Q: This site on a DUF4943 domain-containing protein mixes greasy side chains, exposed backbone and charges. How can a nanobody cover the greasy parts while satisfying the polar groups?

The target is: MKRFVTLCLFGLLCIFSNAQTPRSIDVPLLETDQEKENYLKQLVKNKRNLIGQPASEVYKALKADGFPIRHMSTSTVGPWSQPDGIEYMTGVICFDKTIKEIEATNIAFLVTIELGLWVNDVDFWQNLPKHNWMEYIQKRTGNDIIQDISYVKMRLH

The starting nanobody is: QVQLVESGGGSVQAGGSLRLSCAASGSLSSFILVAWFRQAPGKGREGVAVILSENYRFDAVKGRFTISQDNAKNTLYLQMNSLKPEDTAMYYCAAQKKIDLYRISFRAGDFDYWGQGTQVTVSS

Modelled complex:
Amino acid sequence: MKRFVTLCLFGLLCIFSNAQTPRSIDVPLLETDQEKENYLKQLVKNKRNLIGQPASEVYKALKADGFPIRHMSTSTVGPWSQPDGIEYMTGVICFDKTIKEIEATNIAFLVTIELGLWVNDVDFWQNLPKHNWMEYIQKRTGNDIIQDISYVKMRLH
Amino acid sequence: QVQLVESGGGSVQAGGSLRLSCAASGSLSSFILVAWFRQAPGKGREGVAVILSENYRFDAVKGRFTISQDNAKNTLYLQMNSLKPEDTAMYYCAAQKKIDLYRISFRAGDFDYWGQGTQVTVSS
């Protein structure tokens, strides 16, 4: 049974909600590629509601709106001006699928969140806990201020 | 085997603009990453701008350089504005078919396909 919680805090899913629907604590996941893409287009179109807010606000919005976070990575596009071997984390990337799921389906949806960070990326990964590391990343970055949000429809092949 | 050929380099006064082109002999859309790198004297190759999967763009030169991709022409572009002497370098087109999903990075070592480069010289 699909369960719905519609959150209109950011205006992103107001058109998906029925205002007469009883409230539920369960949030139905976005299931199809088209649903995910449509959601992310709206998230980015309305990103001004999130820019300047803590990163925890985007993590909360994704969860409330049913966009799954099944893998995370760091954004490191910023190290292009640094000596070889030093790469700086500038933000985080949230994936709708695990690595195995991406390999099987060839498609992933990525939410890129620039946080204005300038942290040695290798050191960041080396100091992550072995377990629950995605929760750790979300907590550790949760107070960092959103500079920009983008999405990627990524095809491996 | 896809080949990449850069053009559009040259000399320009500070404050000027240049547009670099990178013609691919095959389909650019087959690459998950396409990018511009540059190498100044005495430095390693550094990333300038990248496109991930045709729809994510990042430029390293805050607001002055813009990467774009035209799949119909199989051409990658770098629009360079407000050029400064420090932008003087050999500029390279690069591409890659694979990505590390655990650590998405855009280092020169992550790219297997390279053009020969085009020189950009910015005078005072």

A: The structures and outcomes here are all computed, not measured. Numbering runs sequentially along each chain, with no antibody scheme.

Q: Binder Arg107, in CDR3, forms a salt bridge with target Glu87. Is R107G predicted to compromise recognition?

A: No, predicted recognition improves, and the mutation is kept. Gly107 has no steady partner, while binder Val50 replaces Glu46 against target Trp80. Glycine's small size or flexibility may outweigh the salt bridge.

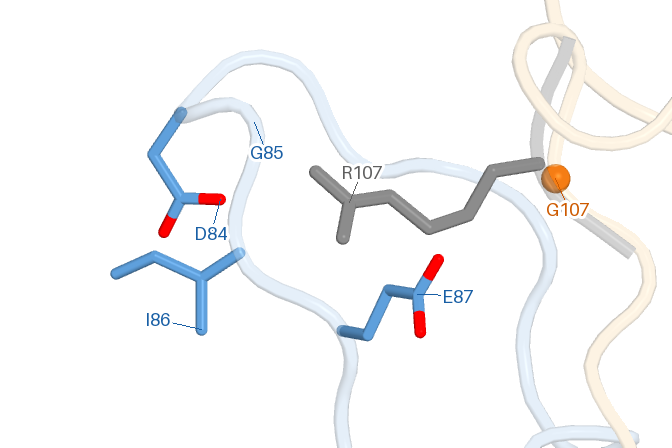
R107G is shown near target Glu87, with the old side chain gray, the new residue orange and target residues blue. Each close-up shows one of several predicted models, with close polar atoms joined by dashes; some don't hold up in repeat predictions, and the text doesn't count them.

Q: Binder Tyr56, in CDR2, lies against target Thr112, Ser150 and Val152, and Tyr102, in CDR3, against target His71 and Ile99. What would you expect Y56K with Y102S to do to binding?

A: Probably weaken it greatly. Both replacements only graze the target. Lost aromatic surface is a likely cause, though their effects cannot be separated.

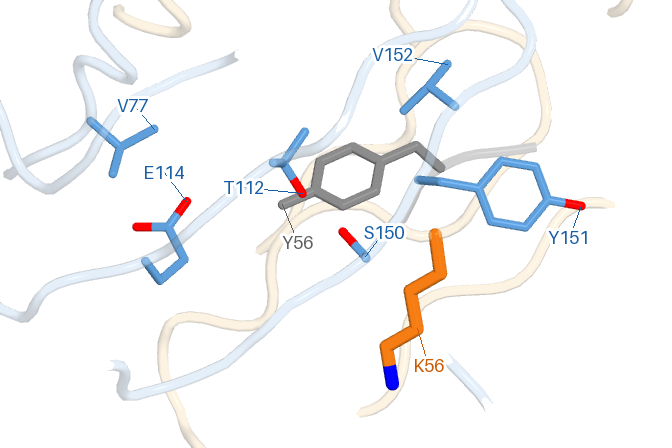
Y56K is shown with target Thr112, Ser150 and Val152.

Q: Binder Leu101, in CDR3, nestles among target Ile99, Ile102 and Met154, its backbone hydrogen-bonded to target His71. Does L101N cost any predicted binding?

A: Yes, the predicted loss is large. No reliable pose emerges, but a polar amide presumably suits this greasy patch poorly.

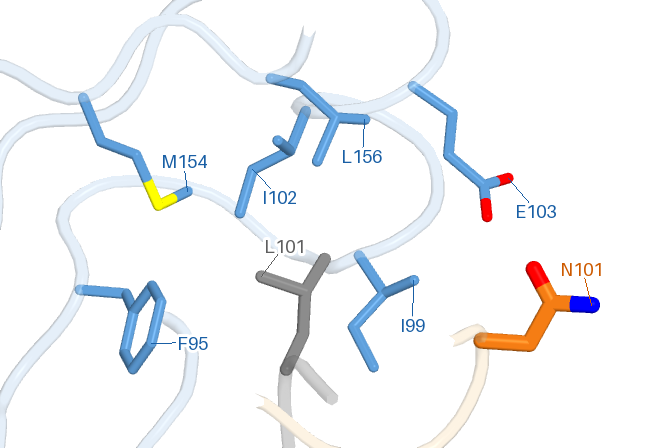
L101N is overlaid on the earlier pose, beside target Ile99, Ile102 and Met154.

Q: Binder Arg103, in CDR3, forms salt bridges with target Glu87 and Asp121 and touches Trp125. Does the R103P variant gain or lose modelled affinity against the best design so far?

A: It loses much of its modelled affinity, and its placement is uncertain. Proline removes the charge and may distort the loop.

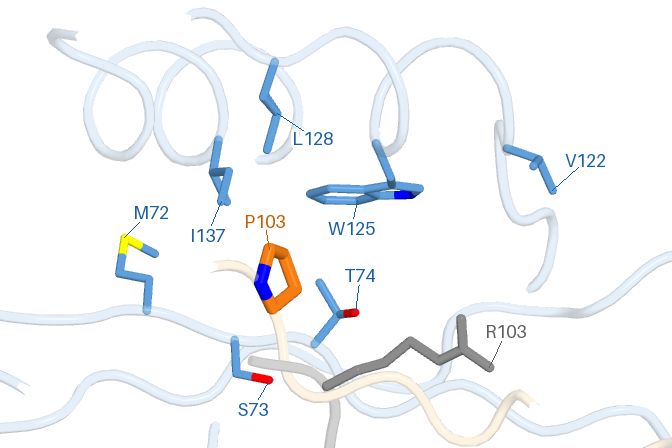
R103P is shown with target Ser73, Thr74 and Trp125.

Q: Binder Val50, in CDR2, touches target Trp80, and Leu101 occupies the patch around target Ile99. What does V50W with L101M do to predicted affinity?

A: It lowers predicted affinity sharply. With no dependable pose, contacts cannot explain why, and neither mutation can be blamed alone.

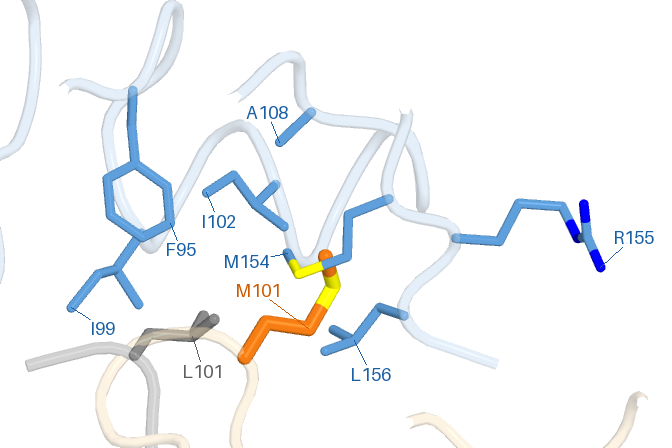
L101M is overlaid on the earlier pose, near target Phe95, Ile99 and Met154.

Q: Binder Leu52, in CDR2, rests on target Val152, and Tyr102 on target His71 and Ile99. Does L52S with Y102W compromise modelled recognition?

A: Yes, modelled recognition suffers badly. Trp102 keeps those partners and also meets target Trp125, Trp133 and the Thr74 backbone, but Ser52 holds nothing steadily. The pose shifts, and binder Val50 and Ser53 lose contacts. Either mutation could be unseating CDR2.

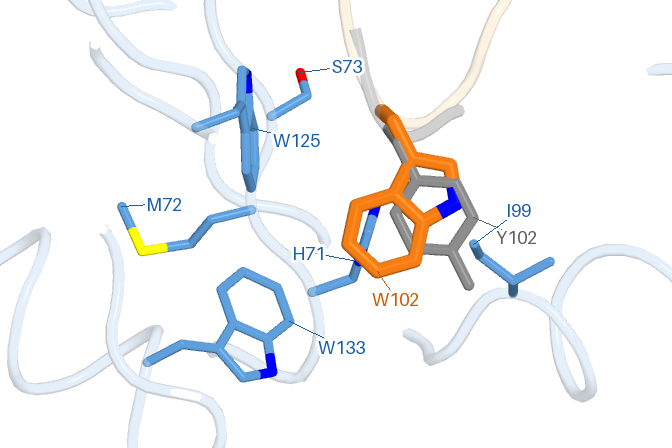
Y102W is shown with target His71, Ile99, Trp125 and Trp133.

Q: Binder Ile104, in CDR3, covers target Ile93 and Phe95 and pairs backbones with Thr74 and Thr76. What would you expect from I104N together with L101N, at the target's Ile99 patch?

A: Probably far weaker binding. The pose is unresolved, and burying two amides is plausibly costly. L101N alone is already damaging, so the share of I104N is unknown.

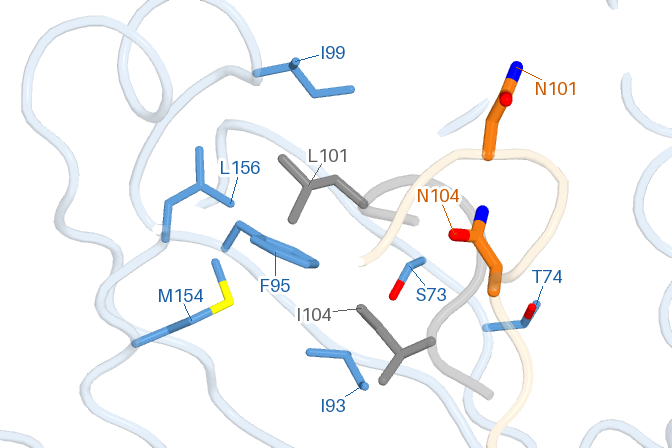
I104N and L101N are overlaid on the earlier pose, near target Ile93, Phe95 and Ile99.

Q: Binder Ser53, in CDR2, touches target Met154 and hydrogen-bonds to the Arg155 backbone. Binder Phe106, in CDR3, meets target Val77 and Trp80. Does S53G with F106W cost any predicted binding?

A: No, it gains predicted binding, and both mutations carry forward. Trp106 keeps the same partners. Gly53 makes little contact, but binder Glu54 gains packing, a backbone hydrogen bond and a salt bridge with target Lys153. Glycine may let CDR2 settle along that strand, though either mutation could contribute.

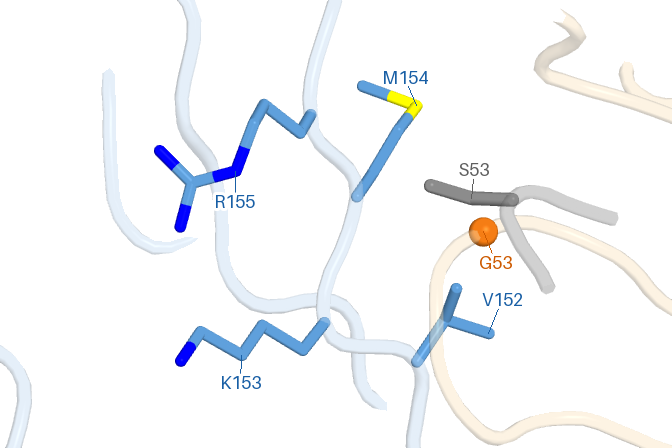
S53G is shown with target Lys153, Met154 and Arg155.

Q: Binder Trp106 now lies against target Val77 and Trp80. Does the reversal W106F gain or lose computed affinity?

A: It loses computed affinity, so tryptophan stays. Phe106 retains only target Trp80, and binder Tyr102 loses its backbone pairing with target Thr74 and its contact with Trp125. Tryptophan thus contributes in itself, perhaps by bracing CDR3.

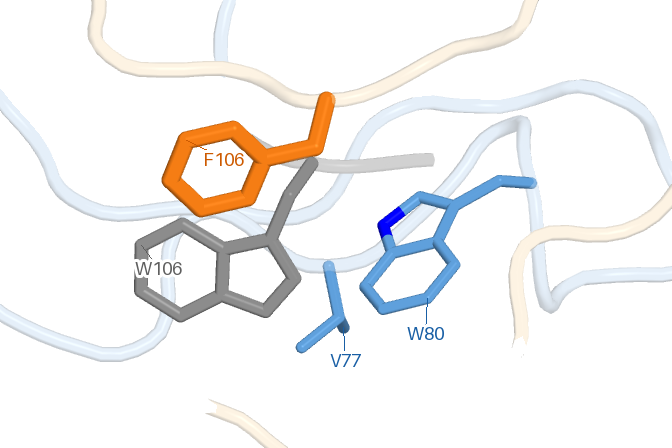
W106F is shown with target Val77 and Trp80.

Q: Binder Tyr56 sits on target Ser150 and Val152. What does Y56W do to predicted affinity?

A: It lowers predicted affinity. Trp56 keeps target Val152 and hydrogen-bonds to Thr112, but leaves Ser150. Tyrosine may fit this strand surface better.

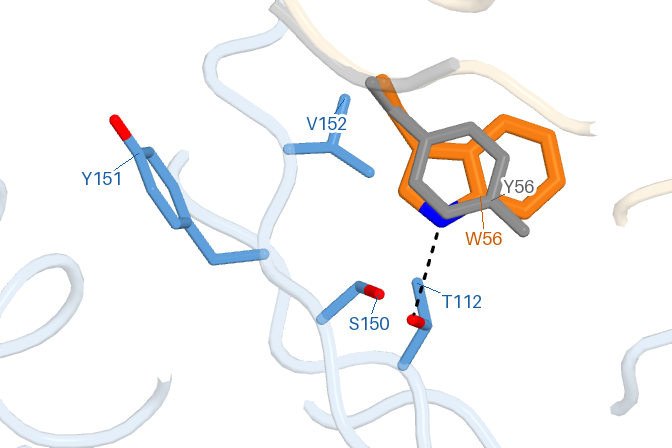
Y56W is shown with target Thr112, Ser150 and Val152.

Q: Binder Arg103 now touches target Thr76 and Asp121 and forms a salt bridge with Glu87. Does R103S compromise predicted recognition?

A: Yes, predicted recognition declines. Ser103 merely brushes target Ser73 and Thr74, and probably lacks the reach and charge for this acidic region.

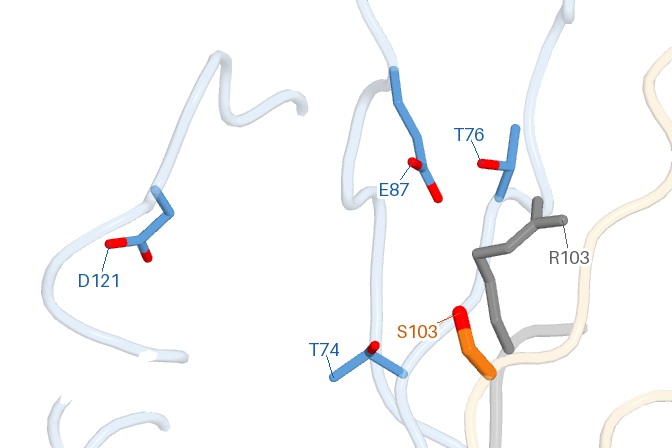
R103S is shown with target Thr76, Glu87 and Asp121.

Q: Binder Leu101 contacts target Phe95, Ile99, Ile102 and Met154. What would you expect L101M alone to do to binding?

A: Probably strengthen it, making this the best design so far. Met101 keeps the backbone bond to target His71 and trades Met154 for Leu156, its flexible chain perhaps fitting the patch better. That points to V50W in the earlier paired loss, although the background has since changed.

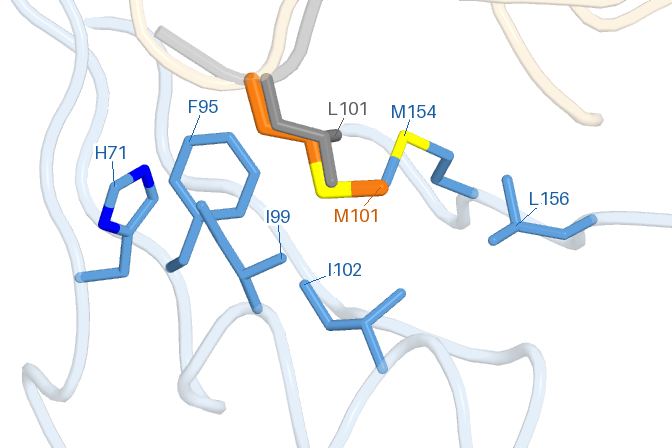
L101M is shown with target Phe95, Ile99, Ile102 and Leu156.

Q: Binder Gly107 only skims target Pro79 and Trp80. Does G107N cost any modelled binding?

A: Yes, much modelled binding is lost. Asn107 hydrogen-bonds to the backbone of target Gly78, but binder Tyr102 loses a bond to target Thr74, and binder Arg103 leaves target Asp121. A side chain here may displace the loop.

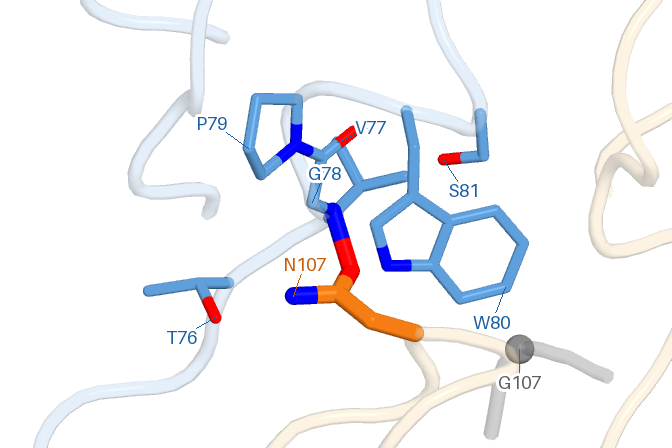
G107N is shown with target Gly78, Pro79 and Trp80.

Q: Binder Arg103 still engages target Thr76, Glu87 and Asp121. With Met101 in place, does R103S gain or lose predicted affinity?

A: It loses predicted affinity, this time heavily. Ser103 hydrogen-bonds to target Thr74, apparently a poor substitute for the salt bridge, and binder Tyr102 parts from target Trp125.

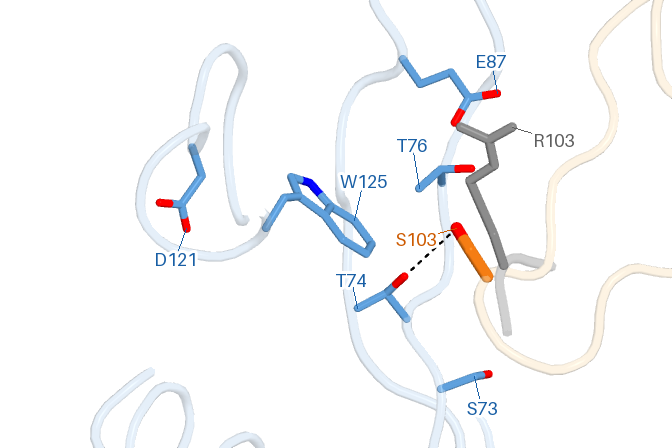
R103S is shown with target Thr74, Glu87 and Trp125.

Q: Binder Tyr56 covers target Ser150 and Val152, while Ser105, in CDR3, scarcely reaches target Thr76. What does Y56W with S105Y do to computed affinity?

A: It lowers computed affinity steeply. Trp56 meets target Thr112 and Val152, and Tyr105 lies on target Thr76 and hydrogen-bonds to Glu87. However, binder Met101 and Tyr102 lose contacts. Added bulk may disturb CDR3, but Y56W is unfavorable alone, so S105Y cannot be singled out.

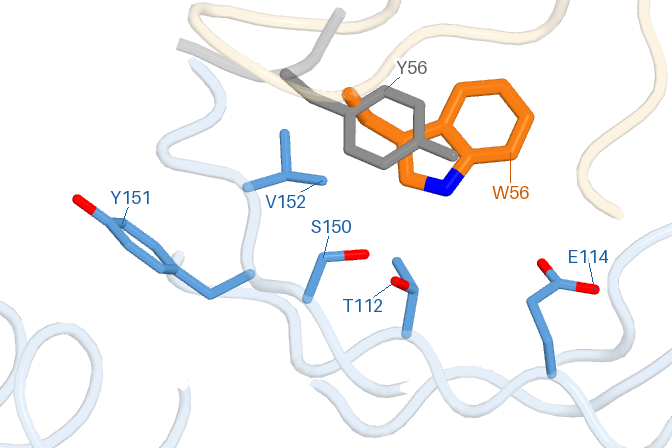
Y56W is shown with target Thr112, Tyr151 and Val152.

Q: Back at binder Gly107, lightly touching target Pro79 and Trp80, does G107T compromise predicted recognition?

A: Yes, predicted recognition is severely compromised. Thr107 touches target Gly78, while binder Met101 loses target Leu156 and binder Arg103 loses target Asp121. Arginine, asparagine and threonine all trail glycine, suggesting a need for space or backbone freedom.

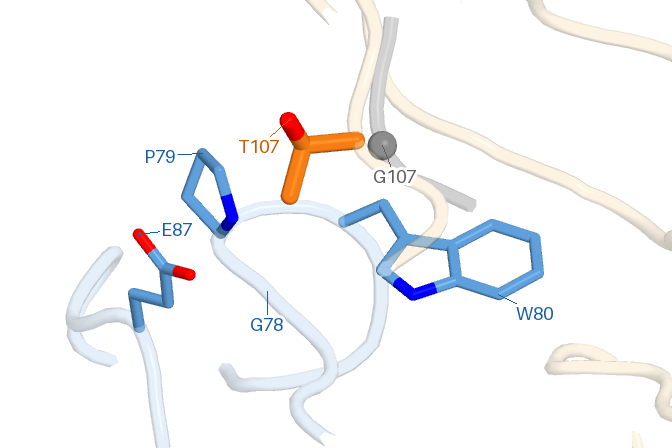
G107T is shown with target Gly78, Pro79 and Trp80.

Q: Binder Gly53 grazes target Val152 through Met154, and binder Arg103 pairs with target Glu87. What would you expect G53M with R103H to do to binding?

A: Probably weaken it greatly. Met53 reaches target Leu110 and Met154, but binder Glu54 loses its packing and backbone bond with target Lys153. His103 hydrogen-bonds to target Thr74 and Thr76 without the salt bridge. Either loss could be responsible.

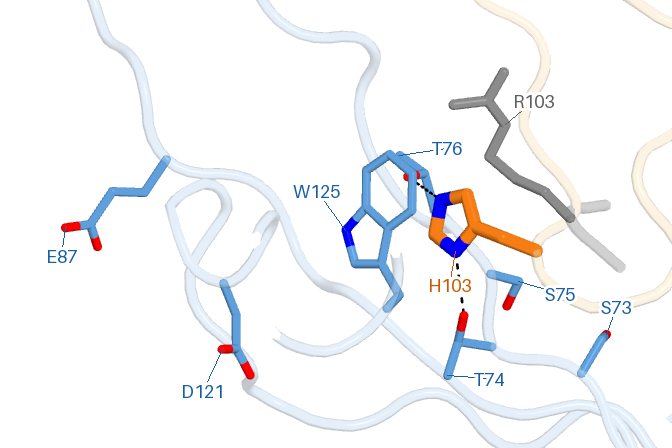
R103H is shown with target Thr74, Thr76 and Glu87.

Q: Which design comes out best overall?

A: The one carrying S53G, L101M, F106W and R107G, which is predicted to bind far better than the start, with a confidently modelled interface.

Its sequence is: QVQLVESGGGSVQAGGSLRLSCAASGSLSSFILVAWFRQAPGKGREGVAVILGENYRFDAVKGRFTISQDNAKNTLYLQMNSLKPEDTAMYYCAAQKKIDMYRISWGAGDFDYWGQGTQVTVSS

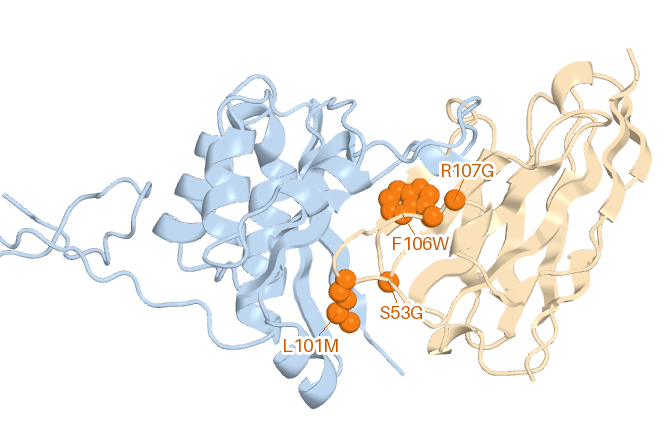
The final complex shows the target in pale blue and the binder in pale orange, with changed side chains as orange spheres.

Q: What does this target want from a binder?

A: The predictions favor a CDR3 that combines hydrophobic packing with backbone hydrogen bonds. Flexible Met101 and aliphatic Ile104 cover the greasy surface around target Phe95, aromatic Tyr102 meets target His71 and Trp125, and Trp106 meets target Trp80. Binder position 103 does best with long, positive arginine facing target Glu87, and position 107 with glycine.

In CDR2, they favor Leu52 and Tyr56 against target Val152, and Gly53 beside a Glu54 that pairs with target Lys153, though binder positions 52, 53 and 104 change only alongside others. They disfavor asparagine at 101, losing the charge at 103, tryptophan at 56 and the side chains tried at 107. New contacts seem a poor bargain when they loosen the surrounding loop.